# A nanobody on the helices of a STAS/SEC14 domain-containing protein

The surface this nanobody covers is mostly helical, with hydrophobic side chains lying among charged ones and some loop at the edges. It belongs to a STAS/SEC14 domain-containing protein from Nostocales.

Target sequence: MYKVEAQVDTKQLLQAVEQMPQPDFETFVIQVLKLRAQRQVQSLSLSESELILKIKQSIPDDIQQQFNELIEKQRSMALTDAEHARLIQLTDQIEDLDAKRIEYLAQLAQLKQKSLVEVMQDLSIHPPACV

Starting nanobody: QVQLVETGGGLVQAGGSLRLSCAASGSTDTLFSMGWFRQAPGKEREFVATIRWRSGYSYYADSVKGRFTISRDNGKNMVYLQMHSLKPEDTAIYYCAAALRPAWTGDDEYDYWGQGTQVTVSS

Folding the sequences together gives this model.
């Protein structure tokens, strides 16, 4: 059983927040987003094992290989126009998968009370190596 | 190629605030991550903050959490570091960095670097 003591209603809180100098307001917003993420992890029914499964879903090997090859060509300034367009498509696909993986990693990090990097190390998930 | 130029550094009293800006130019359409690193005299360069370019997801070093905010403006190819509650130990050259791949806290994960901007926090 939880007892919550709240002495200020939401309207009063919003009025105080509206008066914050812009830098303090931006900091406050980040803290509220962190609190919301904590509450969403608690309200989601995904188990640790379900989160691990979703995190371990990998980028398809052929997409990863094409991306790595084109990144190396971009670094050496060897891309054709067609390859540049393909790299943009692959980047968009990988960004979508990365965003989903980060969401699940953040939920798992919150559940285990670890940093996101610590959880990635625990799961042996690393970004691609630099050149 | 991507070029990065930092601005906004300077001298500030402890407890004060600064906002650093980083302008990205060149082949920016495939950038994946942007970040800030810093190097104090006699120390190794250390991670400060990173942001995913498209999603806006951000991650911070423990030493700056709650005081610093990284943000970006994709339309202007800008990344920012808003610093509050500055301490003398925040004194360093601050570097903007960009990566073509998912990057986190390792400086070897970033492909392009700016020349840096000095931040000095007086006691």
């Amino acid at each position: 059983m939880y007892k919550v003591e709240a002495q200020v209603d939401t309207k009063q809180l919003l009025q105080a927040v509206e008066q914050m100098p812009q830098p303090d307001f931006e900091t406050f917003v980040i803290q509220v987003l962190k609190l919301r993420a904590q509450r969403q992890v608690q309200s989601l029914s995904l188990s640790e094992s379900e989160l691990i499964l979703k995190i371990k879903q990998s980028i398809p090997d052929d997409i990863q290989q094409q991306f790595n090859e084109l990144i190396e060509k971009q670094r050496s300034m060897a891309l054709t126009d067609a390859e540049h367009a393909r790299l943009i498509q692959l980047t968009d696909q990988i960004e979508d998968l990365d965003a989903k993986r980060i969401e699940y990693l953040a939920q798992l990090a919150q559940l285990k009370q670890k940093s996101l990097v610590e959880v990635m190390q625990d799961l042996s998930i690393h970004p691609p190596a630099c050149v | 190629q991507v070029q990065l130029v930092e601005t906004g550094g300077g001298l500030v009293q402890a407890g004060g605030s600064l906002r650093l800006s980083c302008a990205a130019s060149g082949s920016t359409d495939t950038l994946f991550s942007m970040g800030w690193f810093r190097q104090a005299p006699g120390k190794e360069r250390e991670f400060v903050a990173t942001i995913r370019w498209r999603s806006g997801y951000s991650y911070y070093a423990d030493s700056v959490k709650g005081r610093f905010t990284i943000s970006r403006d994709n339309g202007k190819n800008m990344v920012y570091l808003q610093m509050h509650s500055l301490k003398p130990e925040d004194t360093a050259i601050y570097y903007c960095a960009a990566a073509l791949r998912p990057a986190w806290t390792g400086d070897d994960e970033y492909d392009y670097w700016g020349q840096g901007t000095q931040v000095t926090v007086s006691s």

All structures and outcomes here are computed, and none has been checked by experiment. Residues are numbered sequentially along each chain, without an antibody numbering scheme. Every mutation is in the nanobody, and each mutant is compared with the template, meaning the best design so far.

## The three CDRs and their partners

Q: What happens with L31F+R54T+Y59K? In the template, L31 grazes target E95, R54 lies against E95 and forms salt bridges with target D92 and E95, and Y59 rests on target L116 and V117.

A: The mutant is predicted to bind far more weakly, and it has no reliable placement on the target. Losing a positive charge beside acidic residues could hurt, as could putting lysine on a hydrophobic patch, but the effects cannot be separated.

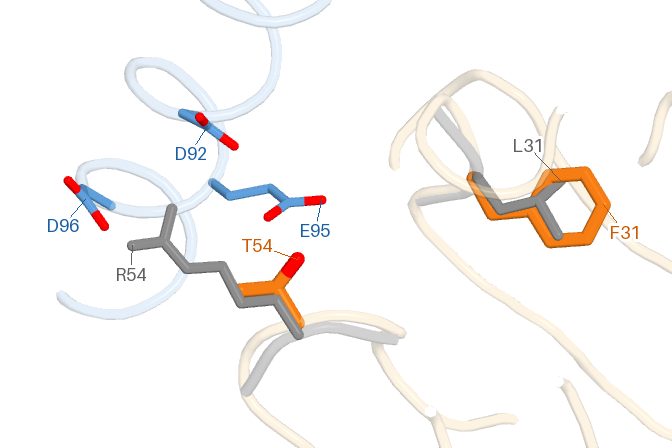
R54T and L31F laid onto the template's pose near target D92, E95 and D96, with old side chains in gray, new ones in orange and target residues in blue. The close-ups each come from a single predicted structure, whose polar contacts are dashed; some don't hold up in repeat predictions, and the text doesn't count them.

Q: How does Y110L fare? This CDR3 tyrosine has no lasting contact with the target.

A: It is expected to reduce affinity, and the binding pose becomes uncertain. Target contacts do not explain this; the tyrosine may help shape its own loop.

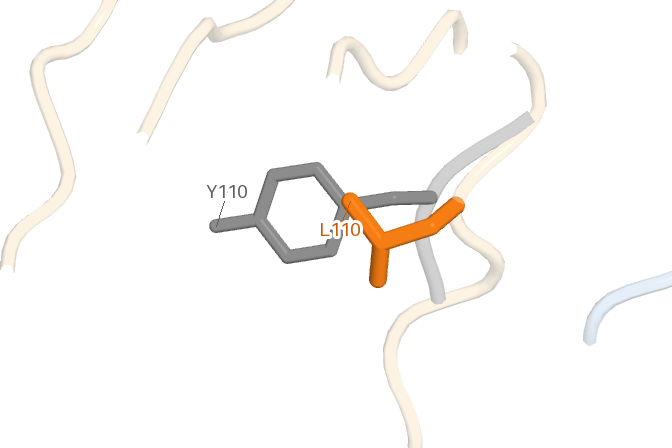
Y110L laid onto the template's pose, with no target residue close enough to draw.

Q: What about F32H+R54Q+R101N? F32 sits against target T91, I94, E95 and D98, and R54 pairs with target D92 and E95. R101 touches target I71 and forms a salt bridge with E72, close to the like charge of target R75.

A: This mutant scores far below the template, with no dependable pose. It makes a hydrophobic contact more polar and removes both arginine charges, any of which might be responsible.

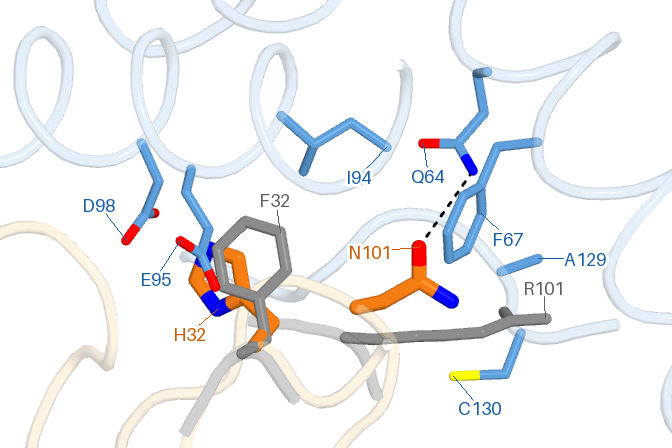
R101N and F32H, shown with target Q64, F67, I94, E95, D98, A129 and C130.

Q: What does D29Y+R101L+E109L do? D29 hydrogen-bonds to target H84 and touches I88, R101 meets target I71 and E72, and E109 just brushes target P127.

A: The combination is predicted to be strongly deleterious, and the nanobody finds no convincing position. Exchanging charged residues for greasier ones probably sacrifices polar interactions, though no single mutation can be blamed.

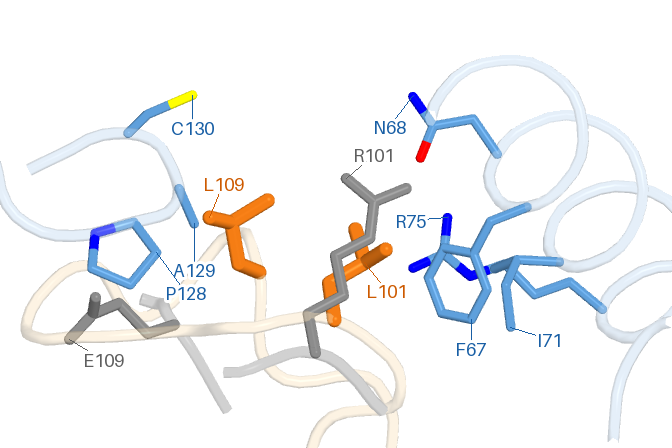
R101L and E109L, shown with target F67, N68, I71, R75, P128, A129 and C130.

Q: And F32S+R54M+D111E? F32 covers the area around target I94, R54 pairs with target D92 and E95, and D111 makes a salt bridge with target R75.

A: A large drop in affinity is expected, and the pose is unresolved. Serine offers little hydrophobic surface and methionine cannot form a salt bridge. Glutamate keeps the charge at 111, but its own effect is hidden among the others.

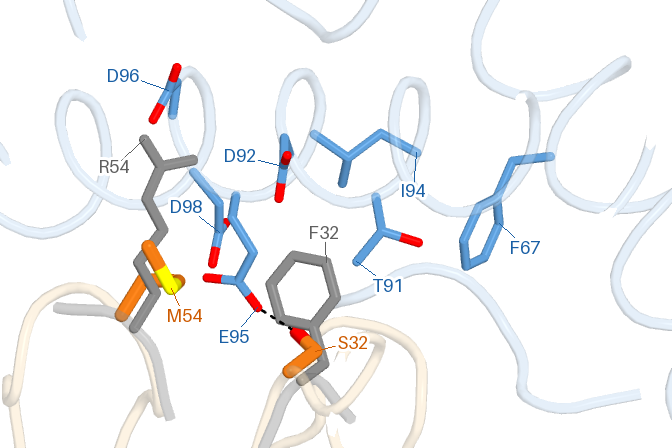
F32S and R54M, shown with target F67, T91, D92, I94, E95, D96 and D98.

Q: What follows from Y110K, at the tyrosine that makes no steady target contact?

A: Binding is predicted to be much weaker, with no trustworthy pose. Since leucine also falls short here, the aromatic ring may support the nanobody's own structure, although that remains an inference.

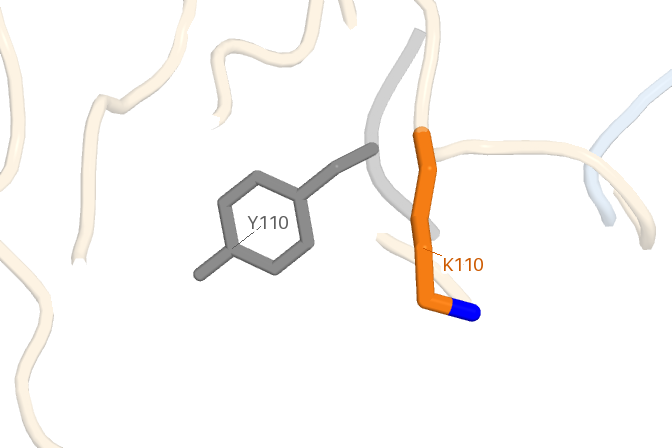
Y110K laid onto the template's pose, with no target residue near enough to show.

## CDR1 and CDR2 along the target's helices

Q: How does D29F+F32L+S58T compare? D29 contacts target H84 and I88, F32 lies on target T91, I94, E95 and D98, and S58 has no regular partner.

A: It scores well below the template, and its placement is doubtful. Like the earlier D29Y mutant, it puts a bulky ring in place of a hydrogen-bonding aspartate. That may be the cost, but F32L and S58T could also contribute.

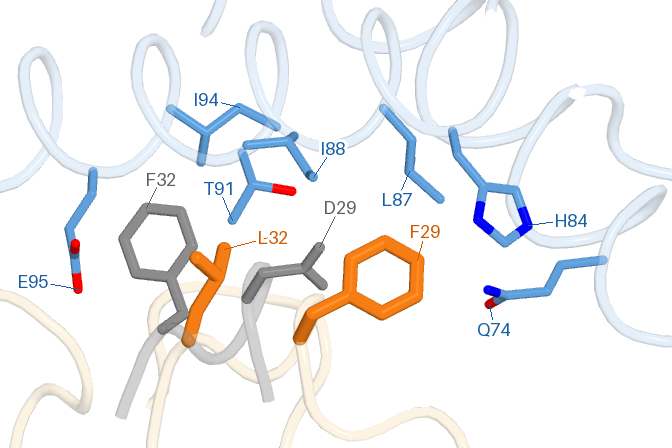
F32L and D29F, shown with target Q74, H84, L87, I88, T91, I94 and E95.

Q: What comes of T28R+F32M+R54K? T28 makes no consistent contact, F32 rests on the area around target I94, and R54 bridges to target D92 and E95.

A: This mutant is predicted to bind more tightly and becomes the template. M32 touches target F67, T91, I94 and E95. K54 forms salt bridges with target D92 and D96 while lying along E95, and R28 has no steady partner.

Nearby, nanobody T30 trades its hydrogen bond to target Q74 for contact with I71, and nanobody P102 meets target I94. R101 loses both its bridge to target E72 and its closeness to R75. A flexible hydrophobic residue at 32 and a retained charge at 54 plausibly suit this surface, but the credit belongs to the set.

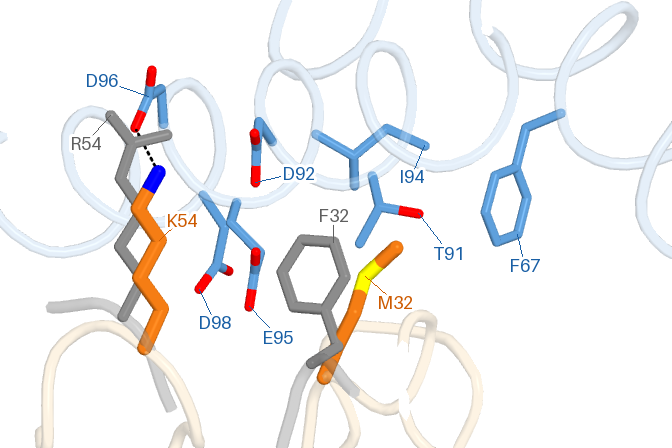
F32M and R54K, shown with target F67, T91, D92, I94, E95, D96 and D98.

Q: What is the effect of Y59R? In the new template, this CDR2 tyrosine leans on target V117.

A: It is expected to reduce affinity sharply, and no clear pose emerges. A charged group is probably a poor partner for valine, which also fits the earlier mutant carrying Y59K.

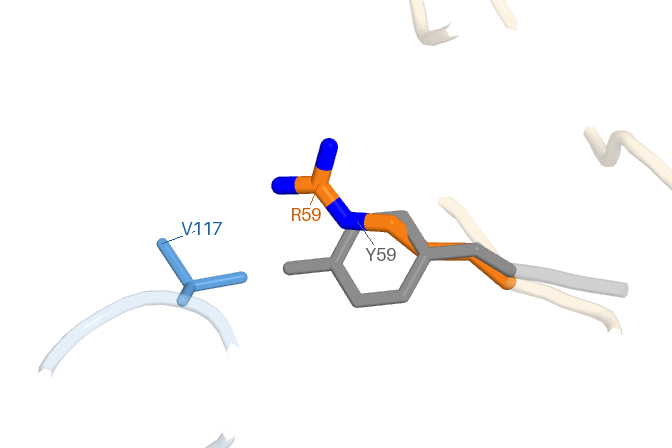
Y59R beside target V117.

Q: And Y59P, replacing the same ring on target V117?

A: Proline is also predicted to be highly deleterious, leaving the pose uncertain. It has little reach and may distort the backbone. Every replacement tried here removes the aromatic face, which suggests that the ring itself matters.

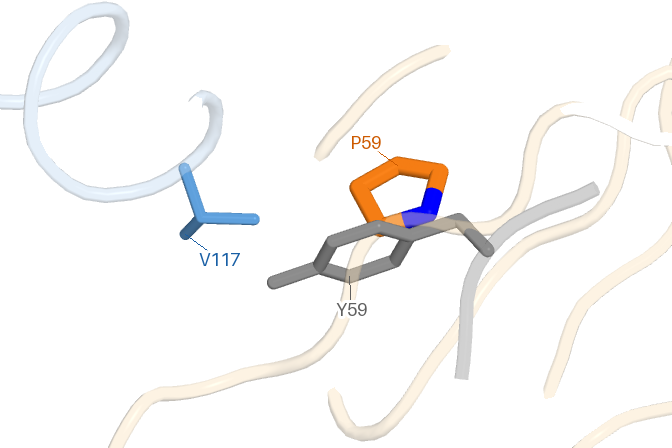
Y59P beside target V117.

Q: What does L31M change? The CDR1 leucine only skims target E95.

A: The mutation is predicted to be neutral, so the template stays. Methionine skims E95 too, and nanobody D29 loses its hydrogen bond to target H84. Position 31 seems too peripheral for a similar hydrophobic residue to make much difference.

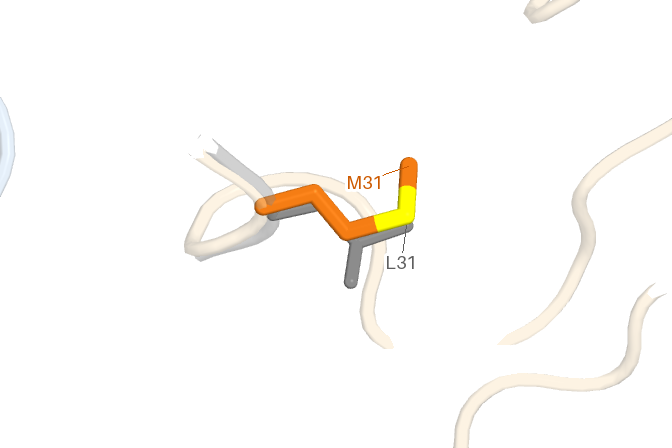
L31M, with no target residue close enough to draw.

## CDR3 and CDR1 around target F67 and I71

Q: How does R101Y perform? In this template, the CDR3 arginine has no stable contact with the target.

A: It is expected to enhance affinity and is carried into the template. Y101 nestles against target F67, N68, I71 and P128, and hydrogen-bonds to N68. Nanobody D108 gains a backbone-to-backbone hydrogen bond with target C130. T30 regains its bond to target Q74 and touches I88, while the T30 contact with I71 and the P102 contact with I94 disappear.

Tyrosine likely fits because it combines a broad ring with a hydrogen-bonding group. Asparagine and leucine each offer only part of that, though both were tried alongside other mutations.

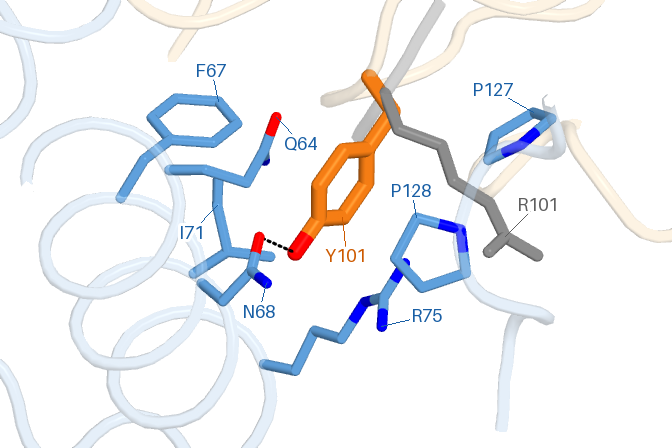
R101Y, shown with target Q64, F67, N68, I71, R75, P127 and P128.

Q: What about D29V? The CDR1 aspartate now sits against target I88.

A: The mutant scores below the template. V29 merely brushes target Q74, and nanobody R28 gains a salt bridge with target D81. However, T30 loses target Q74 and I88, and D108 loses its bond to target C130. The aspartate may help hold CDR1 in position.

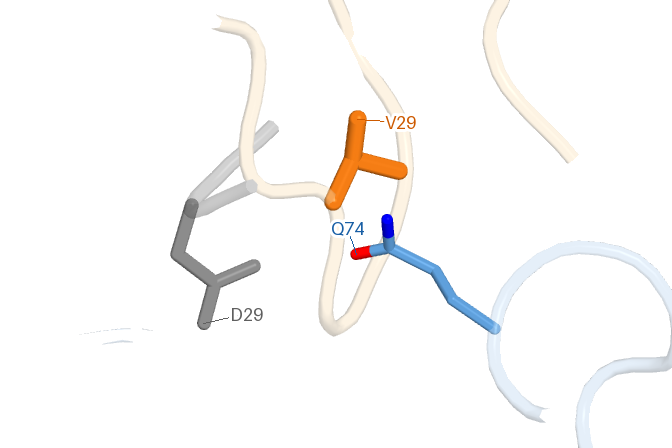
D29V near target Q74, with the old binder laid onto the new pose.

Q: What does M32I do? The methionine contacts target F67, T91, I94 and E95.

A: It is predicted to be beneficial, and this mutant takes over as the template. I32 keeps target T91, I94 and E95 but no longer reaches F67. Nanobody P102 returns to target I94, and D108 touches target A129. The compact, branched side chain may let CDR3 settle more closely. Hydrophobicity alone may not suffice, since the mutant with leucine here fared poorly, albeit with other changes.

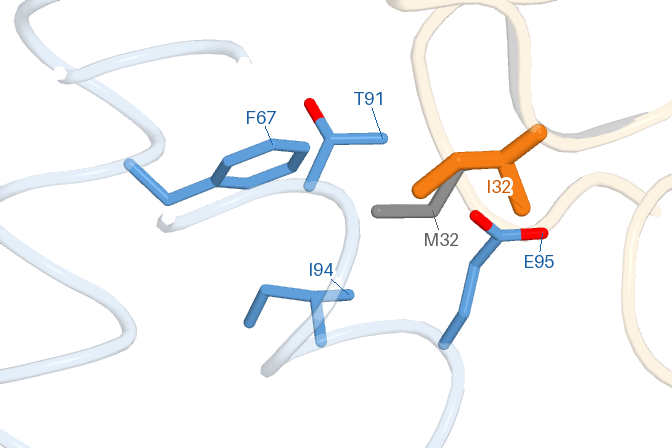
M32I, shown with target F67, T91, I94 and E95.

Q: How does D29V behave with I32 in place? D29 still rests on target I88.

A: Again it is predicted to bind more weakly, and the template is kept. V29 only grazes target Q74. Nanobody R28 forms a salt bridge with target D81, hydrogen-bonds to the L79 backbone and lies against H84. Meanwhile T30 loses its bond to target Q74, Y101 loses its packing against target N68, and D108 leaves target A129. The gains at the edge apparently do not repay these losses.

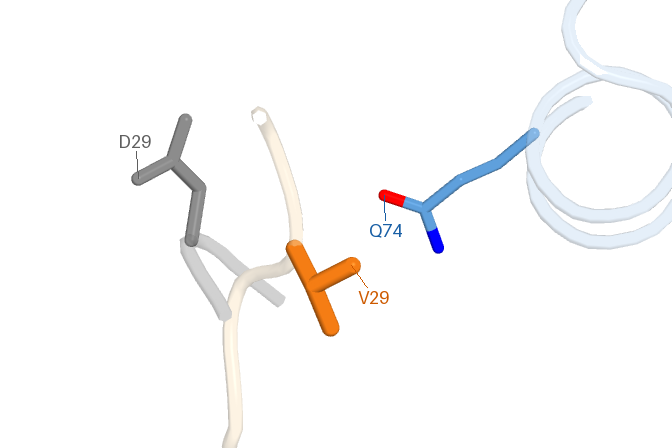
D29V beside target Q74, with the old binder laid onto the new pose.

## The whole interface

The best design carries T28R+F32I+R54K+R101Y. It scores far above the starting nanobody, and its interface is predicted with confidence.

Final nanobody: QVQLVETGGGLVQAGGSLRLSCAASGSRDTLISMGWFRQAPGKEREFVATIRWKSGYSYYADSVKGRFTISRDNGKNMVYLQMHSLKPEDTAIYYCAAALYPAWTGDDEYDYWGQGTQVTVSS

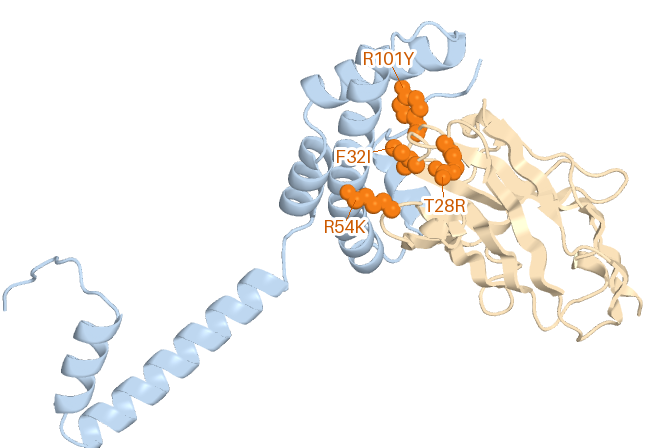
The final complex, with the target in pale blue, the binder in pale orange and side chains that differ from the start as orange spheres.

The predictions favor a hydrophobic residue at nanobody position 32, with isoleucine preferred to methionine against target T91 and I94. They favor tyrosine at 101 beside target F67, N68 and I71, tyrosine at 59 on target V117, and a positive charge at 54 facing target D92 and D96.

Other modelled contacts complete the interface without having been tested individually. Nanobody W104 lies on target I102, L116, M120 and P127, R52 pairs with target D98, D111 pairs with target R75, and T30 hydrogen-bonds to target Q74.

The predictions argue against valine in place of D29, arginine or proline at 59, and leucine or lysine in place of Y110, even though that tyrosine has no steady target contact. On weaker evidence from combined mutations, they also disfavor bulky rings at 29, polar residues at 32 and uncharged residues at 54.